Q: The target is the phosphocarrier protein HPr from Clostridia: MTETINVANIDKVHKNPIAELVQTACQFESHIDISSEGKNINAKSLMGIMAFGLRDGMSVTISAEGNDADKAVETIKKFLIGE

The starting nanobody is: QVQLVESGGGLVQAGGSLRLSCAASGFTYDDYAMRWYRQAPGKEREWVAAILSGIPLTYYADSVKGRFTISRDNAKNTVYLQMNSLKPEDTAVYYCNVLIIIDPYSDEDYWGQGTQVTVSA

Here is the predicted structure of the unmutated complex.
Amino acid sequence: MTETINVANIDKVHKNPIAELVQTACQFESHIDISSEGKNINAKSLMGIMAFGLRDGMSVTISAEGNDADKAVETIKKFLIGE
Amino acid sequence: QVQLVESGGGLVQAGGSLRLSCAASGFTYDDYAMRWYRQAPGKEREWVAAILSGIPLTYYADSVKGRFTISRDNAKNTVYLQMNSLKPEDTAVYYCNVLIIIDPYSDEDYWGQGTQVTVSA
């Protein structure tokens, strides 16, 4: 399951978006990757997300593989677009 | 070799409490999450709670928030799930899981055998 989105309102909506994104990703059994600008990292890695450099306007591709992949991608998408 | 052993399941009346334990061994990674999942008959396995190793953060599914508390005893390498105000819909096999972050690109997870929790009306 794969979707590409533009990051929006990440700091406006989320108090601690890095930690909250990792926590959100960790609820899913599926392996979840995010990629942008030639970087690809595991969404469940705190160190990876810290180094990824999330910011508004960034084009991010979300991919997941596993039993709950569709729900994982949808949830991470909503997180990153500020919903 | 990673091993997870759950205990503490059983039969309890609605409104009651149970404490699940998960004894973990066989890994030395610094970046991991201990998680609880549950699976009711005929339903998909669902996430319940998580505690991350590097940050003192706990996180819960909406359906259990305020009733369940996840905690860790680092000296015993054991994770607990305190379940209060139990409802019949909490009836499920509860699984302990460790998600090990090997590096920023890869992870592995390991599952316990599960412990049955049954909440009668």
């Amino acid at each position: 399951m794969t979707e590409t989105i533009n990051v929006a309102n990440i700091d406006k909506v989320h108090k601690n978006p890095i930690a909250e994104l990792v926590q959100t990703a960790c609820q899913f059994e599926s392996h979840i990757d995010i990629s942008s600008e030639g970087k690809n990292i595991n969404a469940k890695s705190l160190m990876g997300i810290m180094a990824f450099g999330l910011r508004d306007g960034m084009s991010v591709t979300i991919s997941a593989e596993g039993n709950d992949a569709d729900k994982a991608v949808e949830t991470i998408k909503k997180f990153l677009i500020g919903e | 070799q990673v091993q997870l052993v759950e205990s503490g399941g059983g039969l309890v009346q609605a409104g009651g409490s149970l404490r699940l334990s998960c004894a973990a061994s066989g890994f030395t990674y610094d970046d991991y999450a201990m998680r609880w999942y549950r699976q009711a008959p005929g339903k998909e396995r669902e996430w319940v709670a998580a505690i991350l190793s590097g940050i003192p953060l706990t996180y819960y599914a909406d359906s259990v928030k305020g009733r369940f508390t996840i905690s860790r005893d680092n000296a015993k390498n054991t994770v607990y799930l305190q379940m209060n105000s139990l409802k019949p819909e909490d009836t499920a096999v509860y699984y302990c899981n460790v998600l090990i972050i090997i590096d920023p690109y890869s992870d592995e997870d390991y599952w316990g055998q599960g412990t049955q929790v049954t909440v009668s009306a």

How does it sit on HPr?

A: Its CDRs and framework share the interface. Numbering runs sequentially along each chain, not by an antibody scheme. Every structure and binding outcome here is computed, not measured.

In CDR1, R35 hydrogen-bonds to the backbone of target C26 and F28, close to the like charge of target K44. In the framework, Y37 and W47 meet target Q27, while Y37, W111 and a salt bridge from R45 engage target E29. CDR2 rests against the target's helical residues Q23 and L46, and CDR3 runs along target N40, I41, N42, K44 and S45.

Q: What does Y105R do in CDR3?

A: It ranks worse, so the starting design remains the parent. Tyrosine lies against target strand residues N40 and I41, whereas arginine keeps only N40. Binder D31 gains a hydrogen bond to target S45, which apparently does not make up for the ring's packing.

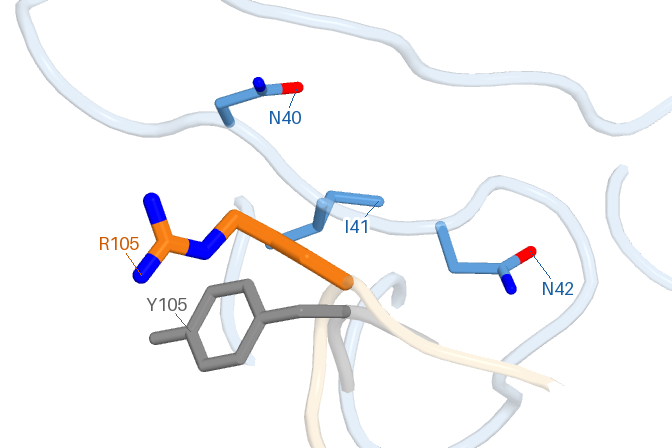
Y105R beside target N40, I41 and N42, with the old side chain gray, the new one orange and target residues blue. These views use one predicted model apiece and draw its polar contacts as dashes; some don't hold up in repeat predictions, and the text doesn't count them.

Q: And P104S/D107K, in the same loop?

A: The calculation strongly disfavors it. In the parent, P104 pairs its backbone with that of target N42, and D107 hydrogen-bonds to target H31 and N42. The mutant cannot be placed reliably. Reversing the charge or loosening the loop could be responsible.

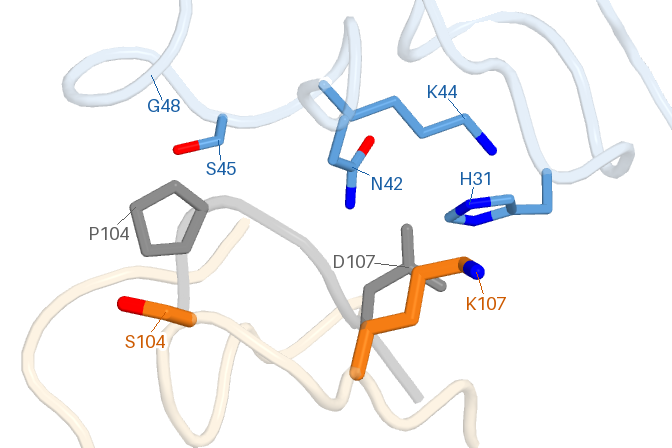
P104S/D107K laid onto the parent's pose, near target H31, N42, K44 and S45.

Q: How about Y59V/L99N?

A: This mutant ranks far lower. Binder Y59 normally covers target Q23, and L99 leans on target K44. No trustworthy pose emerges, but a smaller residue at 59 and a polar one at 99 plausibly give up that packing.

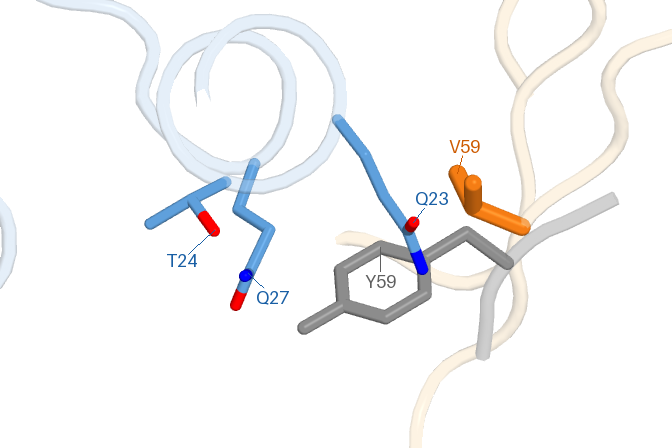
Y59V with target Q23, T24 and Q27.

Q: What happens with R35F in CDR1?

A: It is expected to reduce affinity sharply, and its pose is uncertain. Phenylalanine would remove the positive charge near target K44, but its ring cannot donate arginine's hydrogen bonds to the backbone of target C26 and F28.

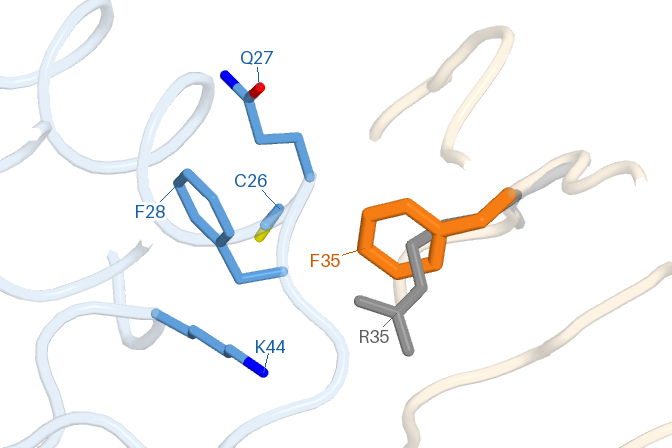
R35F laid onto the parent's pose, by target C26, Q27, F28 and K44.

Q: What about T58A in CDR2?

A: It ranks better and becomes the parent. Threonine only grazes target Q23, and alanine has no persistent contact. The gains appear nearby: binder L52 now meets target C26, and the L57 backbone hydrogen-bonds to target Q23. The smaller residue may let the loop settle closer.

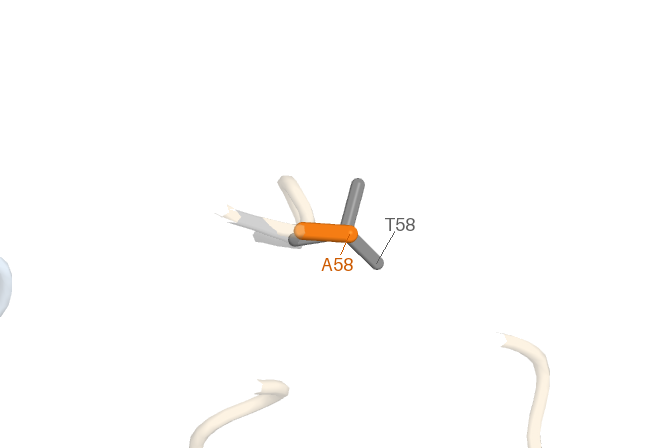
T58A, with no target residue near enough to draw.

Q: How does I55P fare on that parent?

A: It ranks far worse. Isoleucine spans target A19, Q23 and L46, while proline just brushes L46. The new contacts from binder L52 and L57 also vanish, suggesting that proline both removes hydrophobic surface and distorts CDR2.

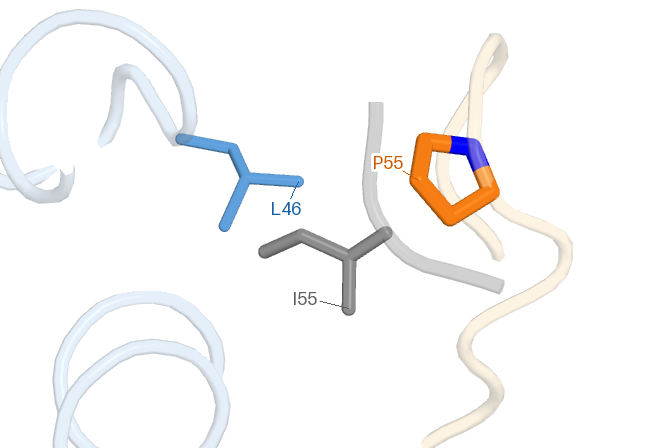
I55P near target L46, with the parent laid onto the mutant's pose.

Q: And R35V?

A: That change is computed to be highly unfavorable, with no dependable pose. Valine is short and nonpolar, so it offers no substitute for the hydrogen bonds to target C26 and F28.

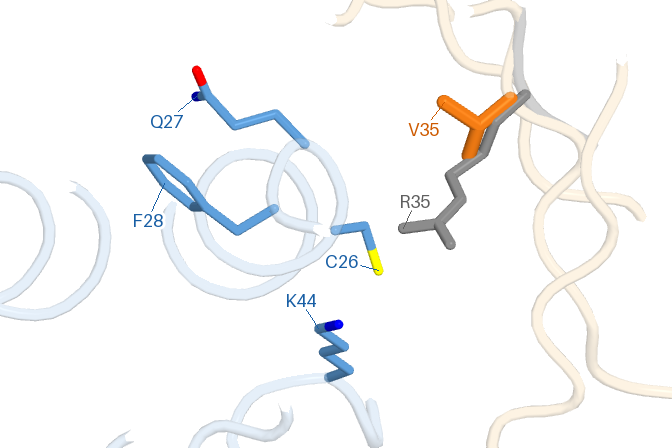
R35V laid onto the parent's pose, by target C26, Q27, F28 and K44.

Q: What comes of Y59R/L99F?

A: The pair ranks much lower. R59 keeps contact with target Q23 and adds T24, F99 still meets target K44, and binder D31 picks up target S45 and L46. However, L52 leaves target C26, and I55 leaves target A19 and Q23. That lost CDR2 packing may outweigh the gains, though neither change can be singled out.

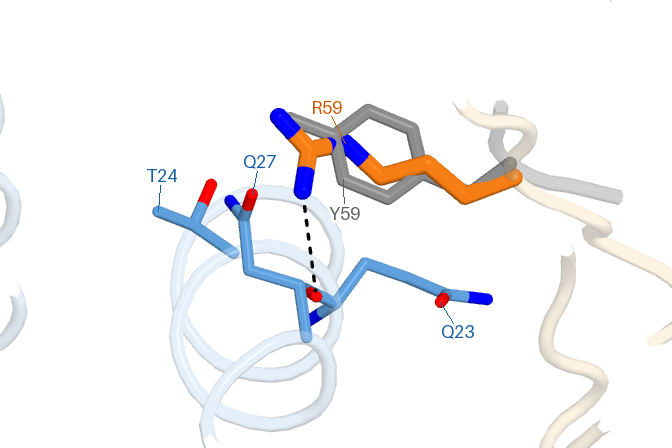
Y59R with target Q23, T24 and Q27.

Q: What does R35F do now that the parent carries T58A?

A: It is again strongly disfavored. The mutant has no reliable placement, so the added CDR2 contacts seem unable to compensate for arginine's bonds to the target backbone.

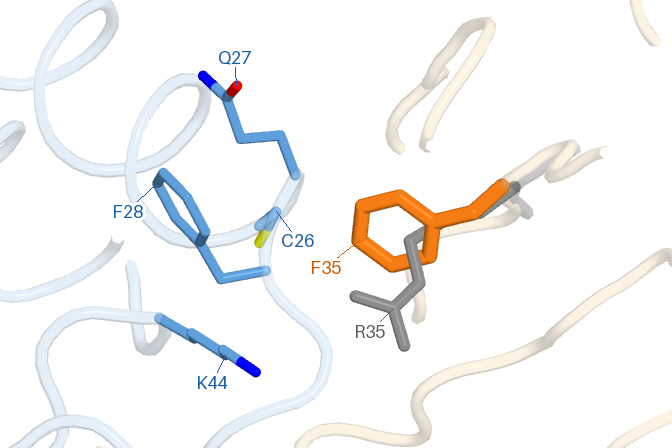
R35F laid onto the T58A parent's pose, by target C26, Q27, F28 and K44.

Q: How about L57N/P104Q?

A: This pair is expected to enhance affinity, and both changes are carried forward. The backbone hydrogen bonds persist, from binder 57 to target Q23 and from binder 104 to target N42. L52 gains contact with target Q23, while Y105 loses target I41. Those small shifts do not clearly explain the improvement or show which change supplies it.

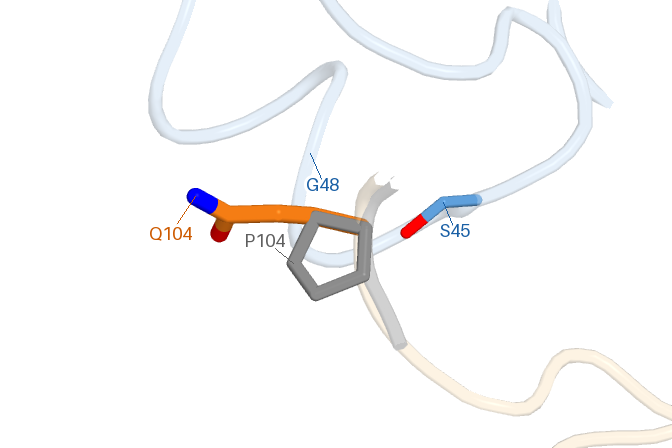
P104Q with target S45 and G48.

Q: And D31E/D107Y?

A: It ranks far below the parent. D31 only skims target L46, whereas D107 hydrogen-bonds to target N42. Replacing that small polar partner with a bulky ring is a plausible cause, but the pose is unresolved and D31E may contribute.

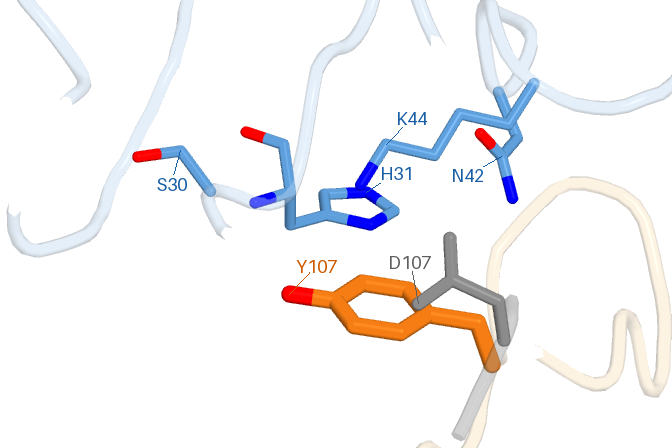
D107Y laid onto the parent's pose, near target S30, H31, N42 and K44.

Q: What is the result of I55W/D103Q?

A: A large drop in affinity is predicted. I55 fits against target A19, V22, Q23 and L46, but tryptophan contacts N16 and A19 instead, as though too large for that patch. Binder 103 loses its faint touch on target N42 and S45. New contacts from D31 to target S45 and from Q104 to target M47 do not rescue the pair.

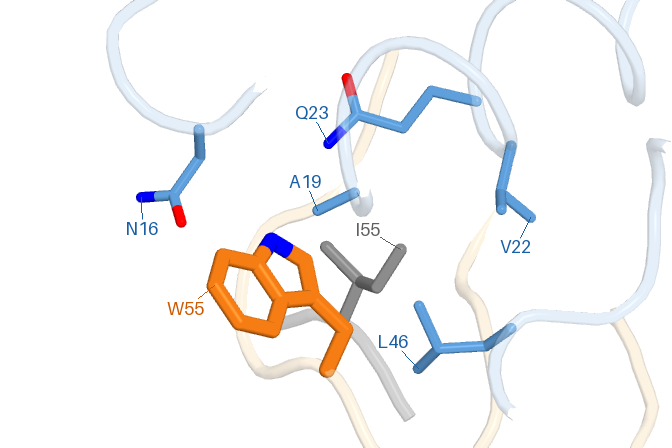
I55W among target N16, A19, V22, Q23 and L46.

Q: What about I101E/Q104P in CDR3?

A: The calculation heavily disfavors it. I101 lies against target K44 and S45, whereas glutamate hydrogen-bonds to target S45 and the backbone of L46 and M47. Proline at 104 trades the bond to target N42 for packing against M47 and A51. The pose shifts, and R35 loses its bonds to target C26 and F28, as Y37 does with target Q27. Earlier parents accommodate P104, so glutamate is the likelier cause.

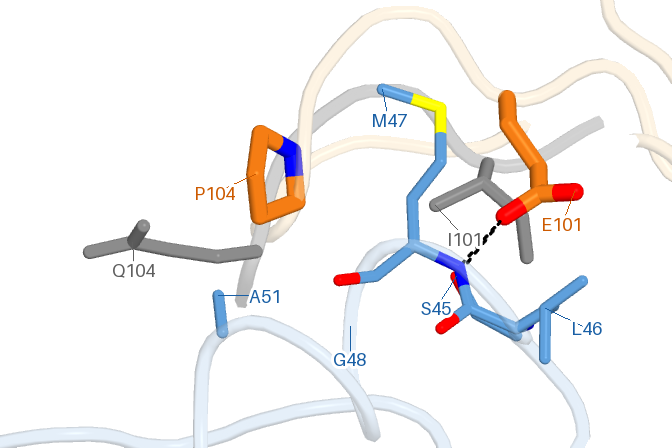
I101E/Q104P near target S45, L46, M47 and A51, with the parent laid onto the mutant's pose.

Q: And D30S in CDR1?

A: The ranking is essentially unchanged, and the parent stays. Neither residue makes lasting contact with the target, which probably explains the indifference.

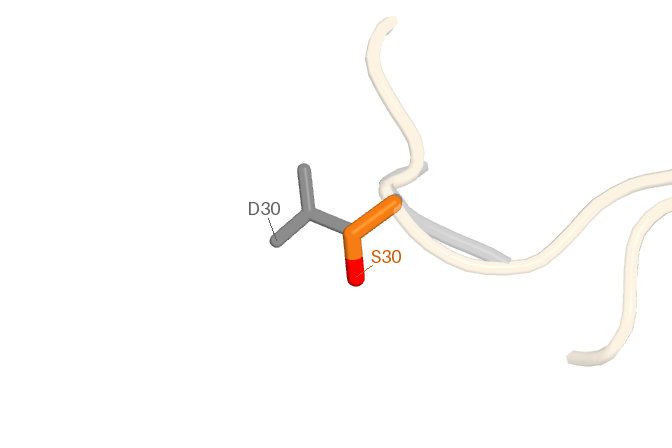
D30S, with no target residue near enough to draw.

Q: What does G54L do in CDR2?

A: It ranks higher and becomes the parent. Glycine hardly reaches target L46, while leucine supplies a hydrophobic side chain that rests against it. Binder N57 also gains a hydrogen bond to target Q23, and Y59 bonds to that residue's backbone, although L52 loses contact with it. Covering the target leucine may help seat the whole loop.

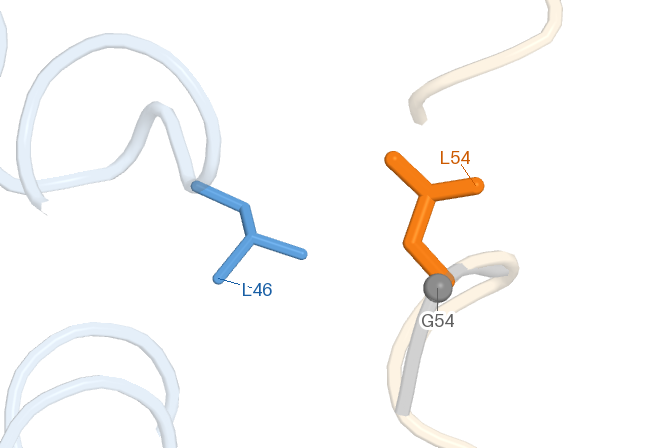
G54L beside target L46.

Q: How does L52R/L99F compare?

A: It ranks far worse. R52 retains target C26 and adds V22, and F99 stays on target K44, but N57 loses a hydrogen bond to target Q23. A charge may be costly against that nonpolar surface, or phenylalanine may fit poorly. The pair does not separate these explanations.

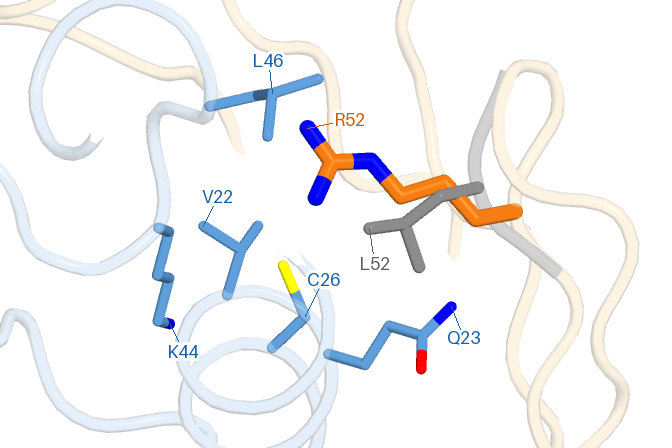
L52R with target V22, Q23, C26, K44 and L46.

Q: And Q104L?

A: It is computed to be about neutral, so Q104 is kept. Leucine preserves the backbone bond to target N42 and adds contact with target M47 to no evident benefit. The main chain seems to do the work here.

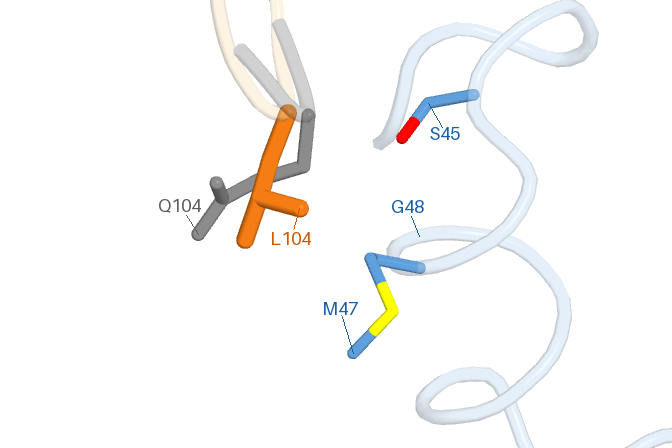
Q104L with target S45, M47 and G48.

Q: What happens with R35N?

A: It is expected to reduce affinity greatly, and no convincing pose results. Asparagine can donate hydrogen bonds, but it is probably too short to reach the backbone of target C26 and F28.

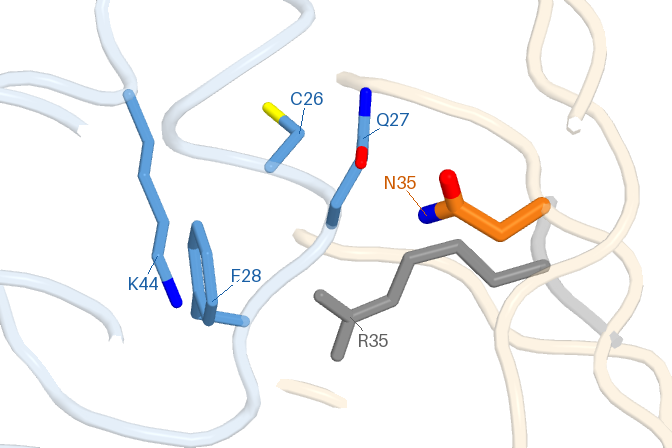
R35N by target C26, Q27, F28 and K44.

Q: And R35L?

A: This mutant ranks far lower and cannot be positioned with confidence. Leucine mimics part of arginine's hydrocarbon stem but lacks the guanidinium tip that bonds to the target backbone.

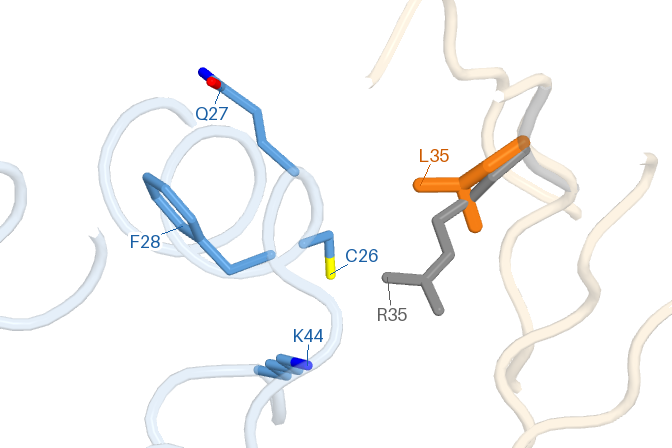
R35L laid onto the parent's pose, by target C26, Q27, F28 and K44.

Q: Which design ranks best overall?

A: The one carrying G54L/L57N/T58A/P104Q, which ranks far above the start and has a confidently predicted interface: QVQLVESGGGLVQAGGSLRLSCAASGFTYDDYAMRWYRQAPGKEREWVAAILSLIPNAYYADSVKGRFTISRDNAKNTVYLQMNSLKPEDTAVYYCNVLIIIDQYSDEDYWGQGTQVTVSA

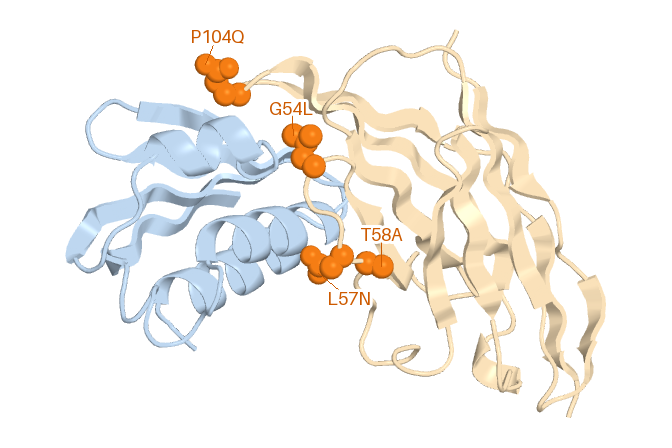
The final complex, with the target pale blue, the binder pale orange and side chains that differ from the start as orange spheres.

Q: What does this target want from a binder?

A: The predictions most clearly favor arginine at binder 35, reaching the backbone of target C26 and F28 despite nearby K44. Aromatic, aliphatic and shorter polar replacements all rank far worse.

In CDR2, they favor aliphatic side chains at 52, 54 and 55 against target A19, V22, C26 and L46, with alanine at 58 and hydrogen bonds from N57 and Y59 to target Q23. In CDR3, the favored arrangement puts aliphatic L99 and I101 along target K44 and S45, while D107 and the backbone of 104 bond to target N42. Framework Y37, R45, W47 and W111 hold target Q27 and E29, though no mutant tests them.

The calculation disfavors proline at 55 and arginine at 105. With less certainty, because the changes come in pairs, it also argues against great bulk at 55, charge at 52 or 101, and replacing Y59, L99 or D107. Extra contacts are not favored when they come at the expense of the R35 bonds or the I55 packing.